The target is the DUF3883 domain-containing protein from Bacteria, and the sequence below may be one domain of it.

Target sequence: MSKRPEITKMLSLSIRRHINQRNDPRIYWAAEVTFDYGTSNAIRVDFMRFKPVNNTISGIEKGDFYCYEVKSSVEDFHSKNGHNFIGDFNYYVMTENVYRQVKNEIPYKVGVYVPGQKNCRGDWYELRSVKKAARKDRKRSVSEMLLMMFRSAAREIV

Starting binder sequence: MMRGLNAQDRKFNRALQGIDLLLTPGAPLTEEELDEFDRAIRIVLRRSRHPGLRRQARRLLREVRRQQRAVRRQ

Structure prediction before any mutation:
């Protein structure tokens, strides 16, 4: 088993808090967003965040998608899953120990968050950027990205 | 934006905000997608007691139903 359940839970809680710490109503996000479902090319993104410029059609079309993949161990990082970086900005979320071991294997444009200070009231950490993401040319349309995001959000409440 | 939300209602609010964004004019939805949103909105109406969320859900359901009728006319 390459995943570490307790580390995965901690990292996942931490990224959920990071995505919208201030409860800004203009930030949209979803977990476990699936693309090309039912095909051999199906992928799942662990966390996706969307920030429109504003809530007009033009502002939505110019918005940025941020994609995050949780890696709980070196073995998890080396597995084939969770390397589909389809956003405008893309990140791994991992422990600092894992980062030190895989640092030289991280694609140039992909950023990295690691846990920093523990929140005093919860089982989550403030995430610290140890590598910046570079903007990537997104291939999927805004419409497809949003649709798949919010089908996941709708599925979560059904 | 919505105040007094418990954890379940925060989850509901996020789903409704996403549906609202996708119903913005210029983004055509298929009948299957509209039916998915219809089901999700009805769950909010069944489970939430928050007046603001219920009001938003009813508004969005009317719009989803309008678009369902338009798609079914083709």
């Amino acid at each position: 088993m390459s995943k570490r359940p307790e580390i995965t839970k901690m990292l996942s809680l931490s990224i959920r808090r990071h995505i919208n710490q201030r409860n800004d109503p203009r930030i949209y996000w979803a977990a476990e967003v699936t693309f090309d479902y039912g095909t051999s090319n199906a992928i799942r993104v662990d966390f996706m965040r969307f920030k429109p410029v504003n809530n007009t059609i033009s502002g939505i079309e110019k918005g940025d998608f941020y994609c995050y993949e949780v890696k709980s161990s070196v073995e998890d990082f080396h597995s084939k899953n969770g390397h589909n970086f389809i956003g405008d900005f893309n990140y791994y979320v991992m422990t600092e120990n894992v980062y030190r071991q895989v640092k030289n294997e991280i694609p140039y444009k992909v950023g990295v968050y690691v846990p920093g200070q523990k929140n005093c009231r919860g089982d989550w950490y403030e995430l610290r950027s140890v590598k910046k993401a570079a903007r990537k040319d997104r291939k999927r349309s805004v419409s497809e990205m949003l649709l798949m995001m919010f089908r996941s959000a709708a599925r979560e409440i059904v | 934006m919505m105040r007094g939300l418990n954890a379940q209602d925060r989850k509901f609010n996020r789903a409704l905000q996403g549906i609202d964004l996708l119903l913005t004019p210029g983004a055509p939805l298929t009948e299957e997608e509209l039916d998915e949103f219809d089901r999700a909105i009805r769950i909010v109406l069944r489970r939430s007691r928050h007046p603001g969320l219920r009001r938003q859900a009813r508004r969005l359901l009317r719009e989803v139903r309008r678009q369902q009728r338009a798609v079914r006319r083709q």

Every structure and every outcome described here is computed by a structure prediction model, and none has been tested in the laboratory.

The first round makes the change F12Q in the starting design, which serves as the working design until something ranks above it. Phe12 lies on the binder's helix 1 and rests against the target's Ile157. The predicted effect is neutral: the two versions rank about level, and Phe12 stays. Gln12 still lies against Ile157. This contact probably doesn't depend on an aromatic ring, since a side chain of moderate length can keep it.

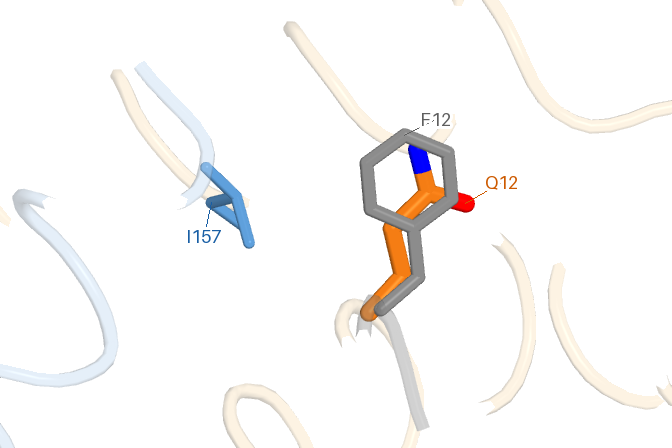
F12Q in close-up, with the old side chain in gray, the new one in orange and the target's Ile157 in blue. Each close-up shows one of several predicted models, with close polar atoms joined by dashes; some don't hold up in repeat predictions, and the text doesn't count them.

The next round turns to helix 2 with F37Y. In the working design, the binder's Phe37 packs against the target's Ala154. Tyrosine keeps the ring and adds a hydroxyl group. By the score the variant is inferior, so Phe37 is kept. The model does not settle on a reliable placement for this complex, so there are no new contacts to compare. One possible reason is that the added polar group is poorly suited to a nonpolar surface.

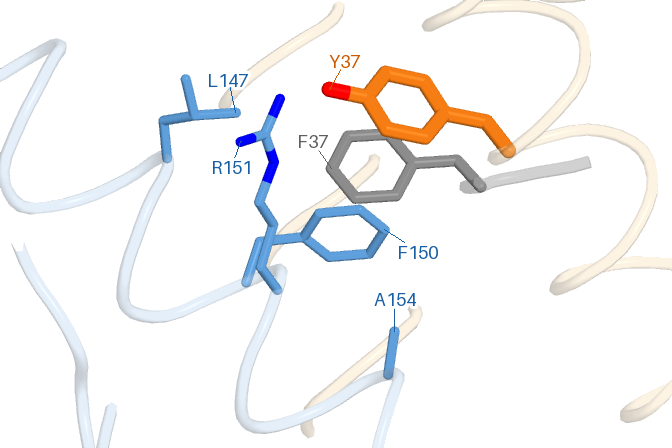
F37Y in close-up, with the target's Leu147, Phe150, Arg151 and Ala154.

L22F exchanges one nonpolar side chain for a larger, flatter one. Leu22, on helix 1, packs against three of the target's residues: Leu146, Leu147 and Phe150. Computed binding goes down, and the working design keeps its leucine. Here too the predicted placement is unreliable, so the contacts cannot explain the result. The larger ring may simply not fit where leucine does.

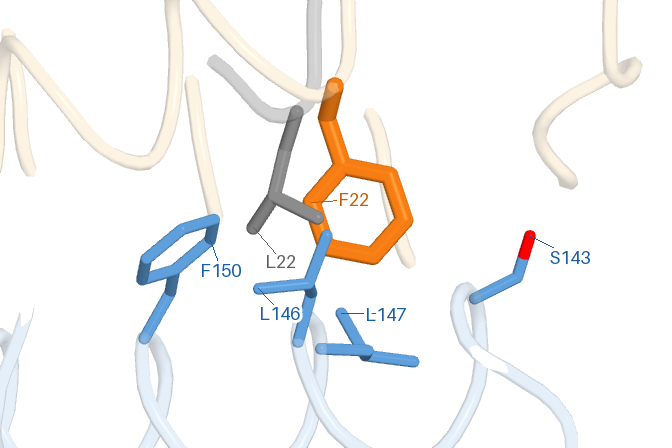
L22F in close-up, with the target's Ser143, Leu146, Leu147 and Phe150.

P25I acts late in helix 1. Pro25 does little at the interface, only grazing the target's Ile57. The predicted effect is strongly positive, and P25I is carried forward into a new working design. Ile25 packs against the target's Ile60. Elsewhere, the binder's Glu33 now packs against Arg151 of the target and forms a salt bridge with it, while Phe37 gains contact with the target's Phe150. The likely reason is that isoleucine offers a larger nonpolar surface to a nonpolar neighbor, though the contacts gained at a distance may matter as well.

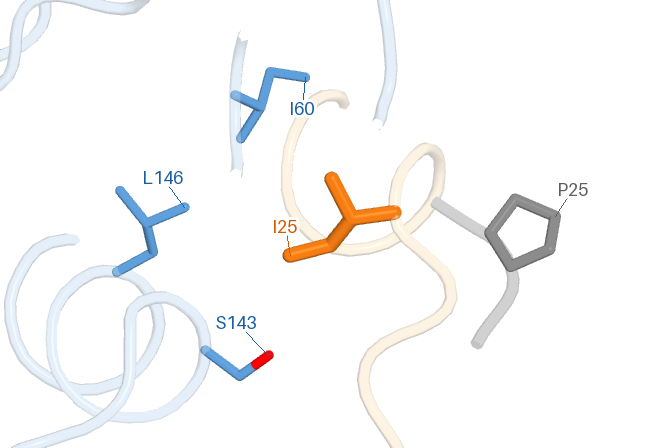
P25I in close-up, with the old binder laid onto the new pose and the target's Ile60, Ser143 and Leu146 shown.

With Ile25 in place, the following round makes the change E36R. Glu36, on helix 2, forms a salt bridge with the target's Arg151. Arginine reverses the charge. The variant is far inferior by the score, and Glu36 remains. Arg36 still packs against Arg151, but two positive charges now sit close together. The binder also loses the contact of Lys11 with Glu156, that of Ala15 with Ala153, and a salt bridge from Glu32 to Arg151. Repulsion between like charges is the probable cause.

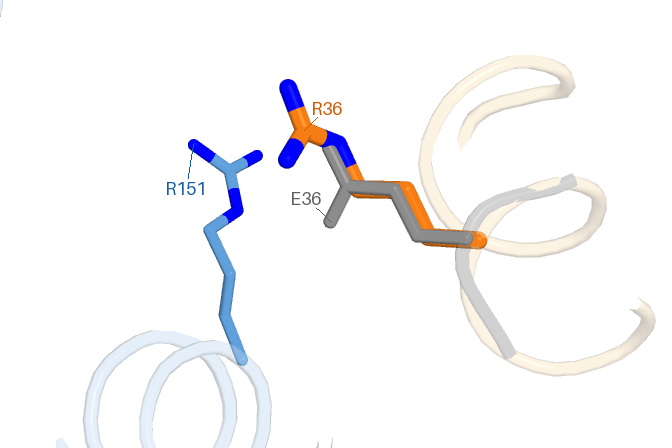
E36R in close-up, with the target's Arg151.

A70E places a negative charge on helix 3. Ala70 has no steady contact with the target. The computed outcome is essentially unchanged, and the alanine stays. Glu70 makes no steady contact either, which fits a position that appears to lie outside the interface.

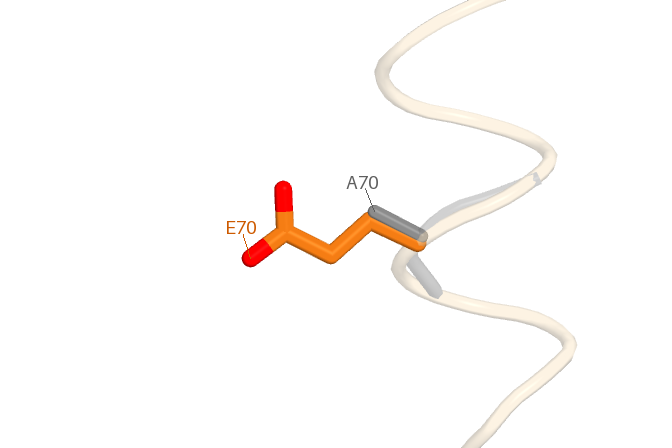
A70E in close-up, where no target residue is close enough to be drawn.

E33D keeps the charge but shortens the side chain. In the working design, Glu33 on helix 2 packs against the target's Leu147 and Arg151 and forms a salt bridge with Arg151. Computed binding goes down sharply, so the change is not kept. Asp33 retains the salt bridge but loses the packing. The salt bridges from Glu32 and Glu36 to Arg151 disappear too, as does the contact between Phe37 and Phe150. Aspartate's shorter reach may be to blame, since charge alone is evidently not enough here.

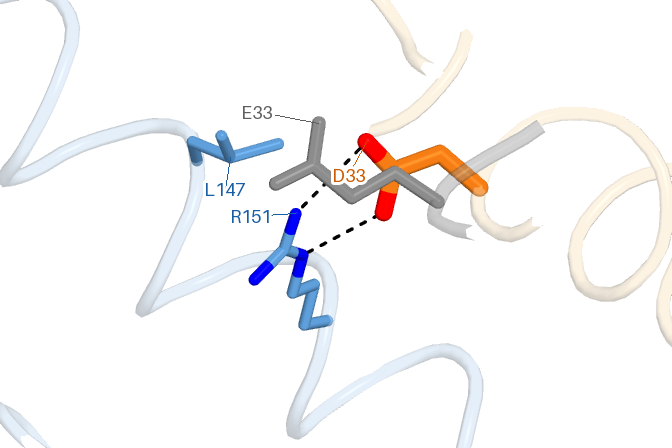
E33D in close-up, with the target's Leu147 and Arg151.

The same shortening is then made one helical turn along, as E36D. Glu36 holds its salt bridge with the target's Arg151. The predicted effect is strongly negative, and the working design again keeps its glutamate. Asp36 still forms the salt bridge, and the binder's Arg39 even gains a contact with the target's Val158. The listed contacts therefore do not explain the drop. A shorter side chain may hold the same partner less favorably, but that is only a guess.

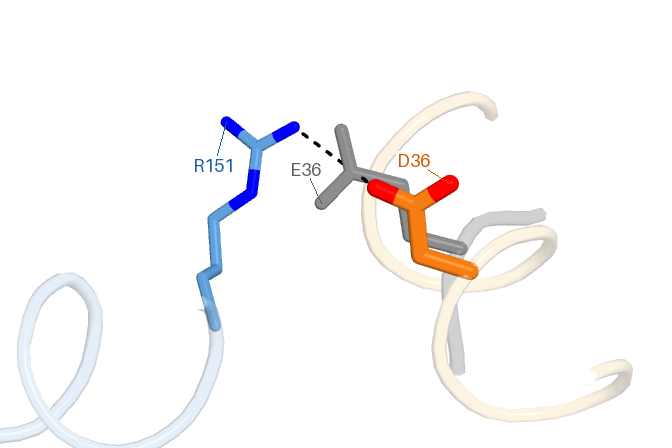
E36D in close-up, with the target's Arg151.

I25G returns to position 25 and removes the side chain altogether. Ile25 packs against the target's Ile60. The glycine version is inferior by the score, and Ile25 stays. Gly25 only skims Ile60, so the simplest reading is that nonpolar contact has been lost. Glycine's flexibility within a helix could add to the cost.

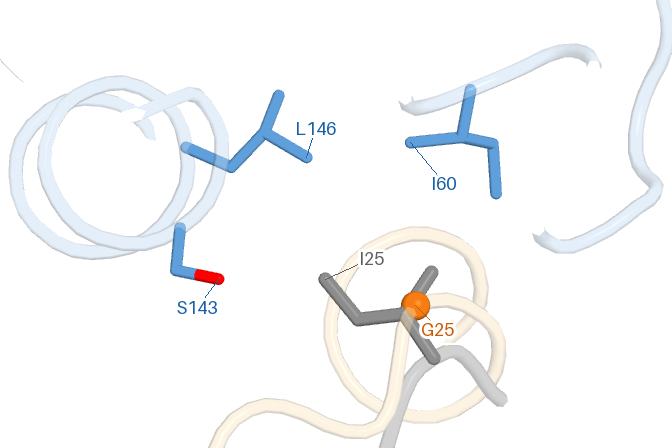
I25G in close-up, with the target's Ile60, Ser143 and Leu146.

R14W replaces a long, charged side chain with a large aromatic one. Arg14, on helix 1, packs against the target's Trp29 and forms a salt bridge with Glu156, although it also sits near the like charge of the target's Arg16. Computed binding falls far below that of the working design, which keeps Arg14. Trp14 packs against Tyr28 and Trp29 but has no salt bridge to offer Glu156. The bulk of the rigid ring may suit this site poorly, despite its aromatic neighbors.

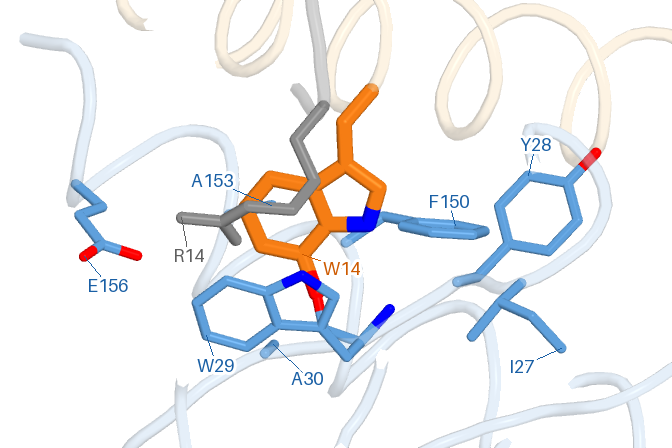
R14W in close-up, with the target's Ile27, Tyr28, Trp29, Ala30, Phe150, Ala153 and Glu156.

R14M tries a slimmer, flexible, uncharged side chain at the same position. Again, what is at stake is the packing of Arg14 on Trp29 and its salt bridge with Glu156. This time the score barely separates the two designs, and Arg14 is retained. Met14 packs against the target's Tyr28, while the binder's Lys11 takes up a salt bridge with Glu156. That substitute may offset the lost charge, and methionine is also easier to accommodate than a broad ring.

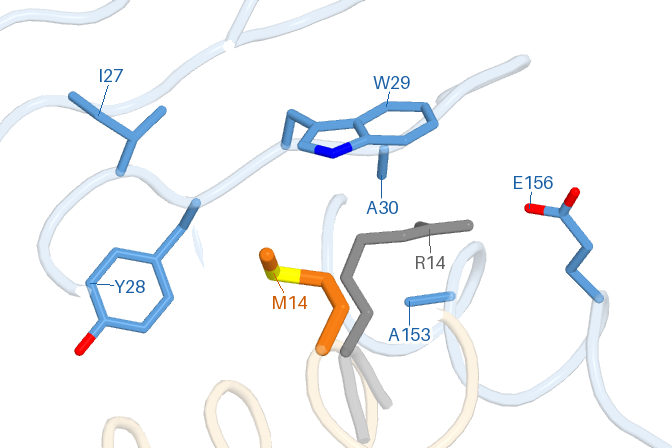
R14M in close-up, with the target's Ile27, Tyr28, Trp29, Ala30, Ala153 and Glu156.

F37Y now comes up again, this time alongside Ile25. Phe37 has more contacts than it had at the start, packing against the target's Phe150, Arg151 and Ala154. The variant proves far inferior by the score, and the phenylalanine is kept. Tyr37 holds on to Ala154 alone, and two neighboring contacts vanish: Ala15 with Ala153, and Ala40 with Ala154. As before, the extra hydroxyl is probably unwelcome in largely nonpolar surroundings.

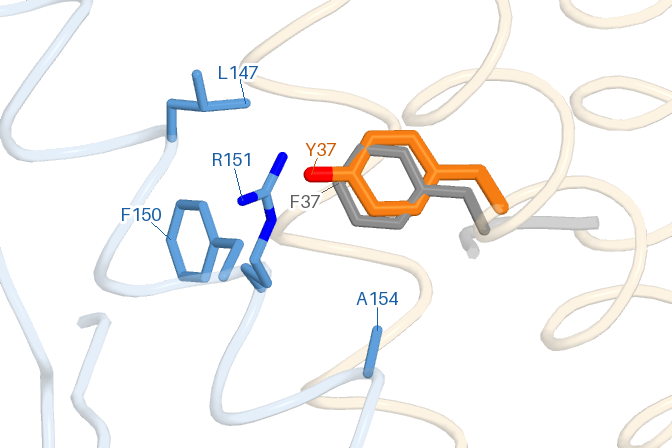
F37Y in close-up in the design carrying Ile25, with the target's Leu147, Phe150, Arg151 and Ala154.

F12N puts a short polar side chain where Phe12 packs against the target's Ile157. The predicted effect is again close to nil, and the working design is unchanged. Asn12 scarcely reaches Ile157, but the side chain of the binder's Arg47 gains a hydrogen bond to that residue's backbone. The contact made by Phe12 seems to contribute little, though the new hydrogen bond may hide a small loss.

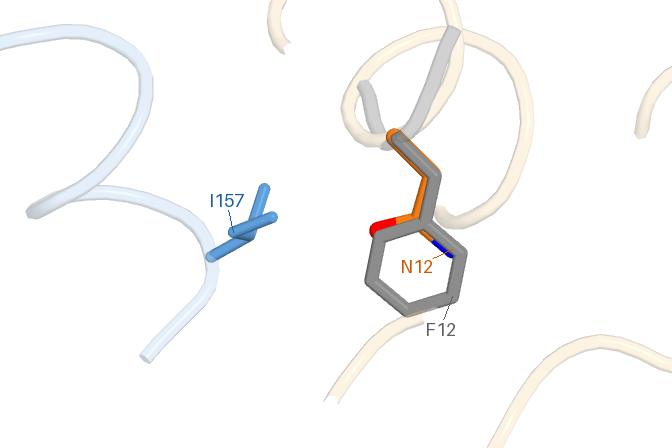
F12N in close-up, with the target's Ile157.

V44T swaps a nonpolar side chain for a polar one of similar size. Val44, on helix 2, only brushes the target's Ile157. The two designs are practically tied, and Val44 stays. Thr44 touches Ile157 just as lightly, while Arg39 of the binder gains packing on Val158. With so little contact before or after, a small effect is unsurprising.

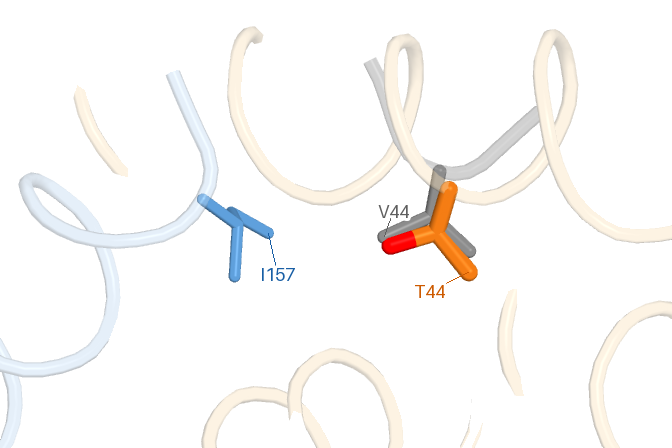
V44T in close-up, with the target's Ile157.

K11S trims a long, positively charged side chain on helix 1. Lys11 packs against the target's Glu156 and Ile157. Computed binding neither rises nor falls noticeably, and the lysine remains. Ser11 is too short to do more than graze Ile157, and the contact with Glu156 is gone. Since losing both costs little, they are probably minor contributors. Arg14 can still pair with Glu156 in the working design.

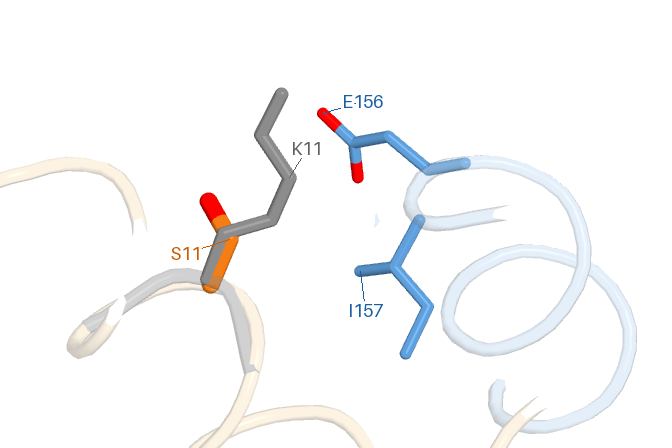
K11S in close-up, with the target's Glu156 and Ile157.

I25H tests a polar ring at position 25, where Ile25 packs against the target's Ile60. By the score the result is a near tie, so isoleucine is kept. His25 packs against Ile60, Ser143 and Leu146 and forms a hydrogen bond with Glu61. In exchange, the binder's Leu21 loses its contact with Leu146, and Leu22 its contact with Phe150. These gains and losses may roughly cancel.

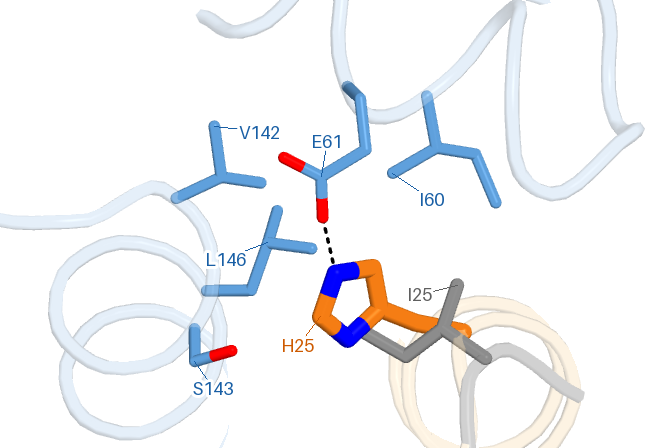
I25H in close-up, with the target's Ile60, Glu61, Val142, Ser143 and Leu146.

A15V enlarges a small nonpolar side chain in the middle of helix 1. Ala15 packs against the target's Ala153 and Ile157. The predicted effect is positive, and A15V joins P25I in the working design. Val15 keeps both contacts and adds Phe150. Nearby, the binder's Ile19 also reaches Phe150, Leu22 reaches Ser143 and Thr24 reaches Ile60. Lys11 loses its contacts with Glu156 and Ile157, and Arg14 no longer sits close to the target's Arg16. The added nonpolar surface is the likeliest source of the gain.

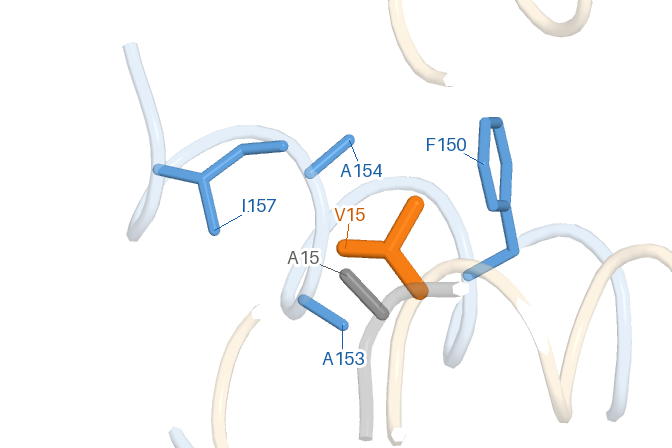
A15V in close-up, with the target's Phe150, Ala153, Ala154 and Ile157.

R14Y brings another aromatic ring to position 14, now beside Val15. Arg14 packs against the target's Trp29 and forms a salt bridge with Glu156. The variant is far inferior by the score, and Arg14 stays. The side chain of Tyr14 forms a hydrogen bond to the backbone of Trp29 and packs against Phe150 and Ala153. Leu22 also gains Phe150, Val15 gains Ala154 and Glu33 packs on Arg151. Against this, Val15 and Ile19 lose Phe150, Gln17 loses Tyr28, and the salt bridge is gone. The ring may be crowding its neighbors away from Phe150.

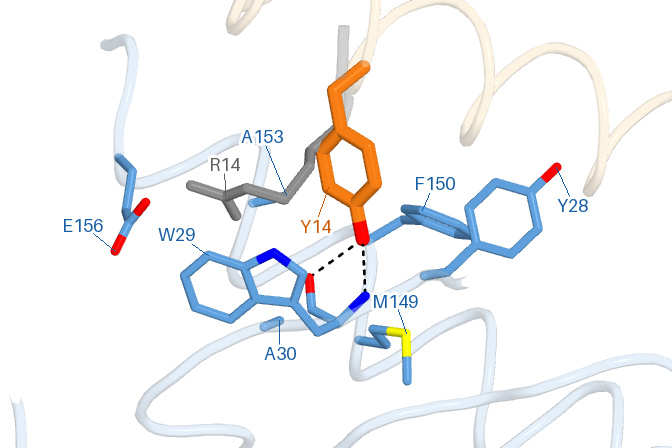
R14Y in close-up, with the target's Tyr28, Trp29, Ala30, Met149, Phe150, Ala153 and Glu156.

The best design overall carries P25I + A15V and is predicted to be far superior to the starting design.

Final binder sequence: MMRGLNAQDRKFNRVLQGIDLLLTIGAPLTEEELDEFDRAIRIVLRRSRHPGLRRQARRLLREVRRQQRAVRRQ

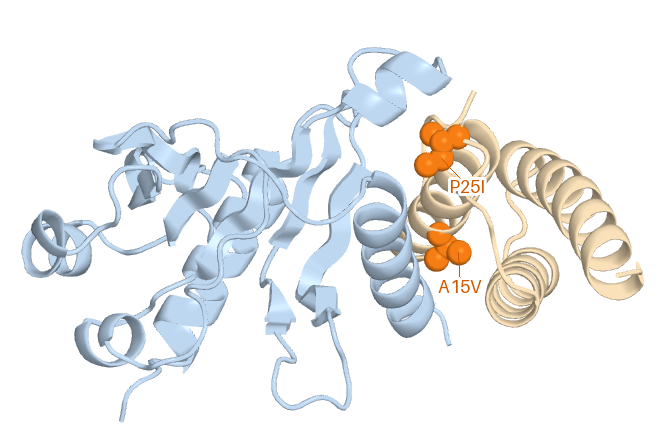
The whole final complex, with the target in pale blue, the binder in pale orange and the side chains that differ from the start, at positions 15 and 25, as orange spheres.

The predictions favor a binder that lays nonpolar side chains along the target's Ile60, Leu146, Leu147, Phe150, Ala153 and Ile157, and sets negative charge opposite Arg151. At position 25, a side chain that reaches Ile60 is favored: isoleucine serves well, histidine ranks about level, and proline and glycine rank lower. Position 15 favors valine over alanine. Positions 22 and 37 favor leucine and phenylalanine; a larger ring at the first, or a hydroxyl added at the second, is best avoided.

Near Arg151, positions 33 and 36 both favor the full length of glutamate. Aspartate is predicted to be costly at either, even where the salt bridge survives, and a positive charge at 36 is to be avoided. Position 14 accepts arginine or methionine but not the aromatic rings tried, tryptophan and tyrosine. Arginine's salt bridge with Glu156 looks useful rather than indispensable, since Lys11 can apparently stand in for it.

Positions 11, 12, 44 and 70 tolerate the changes tried, which makes them reasonable places to adjust other properties, one change at a time. More contacts do not guarantee a better prediction: a new side chain also has to leave its neighbors' contacts intact.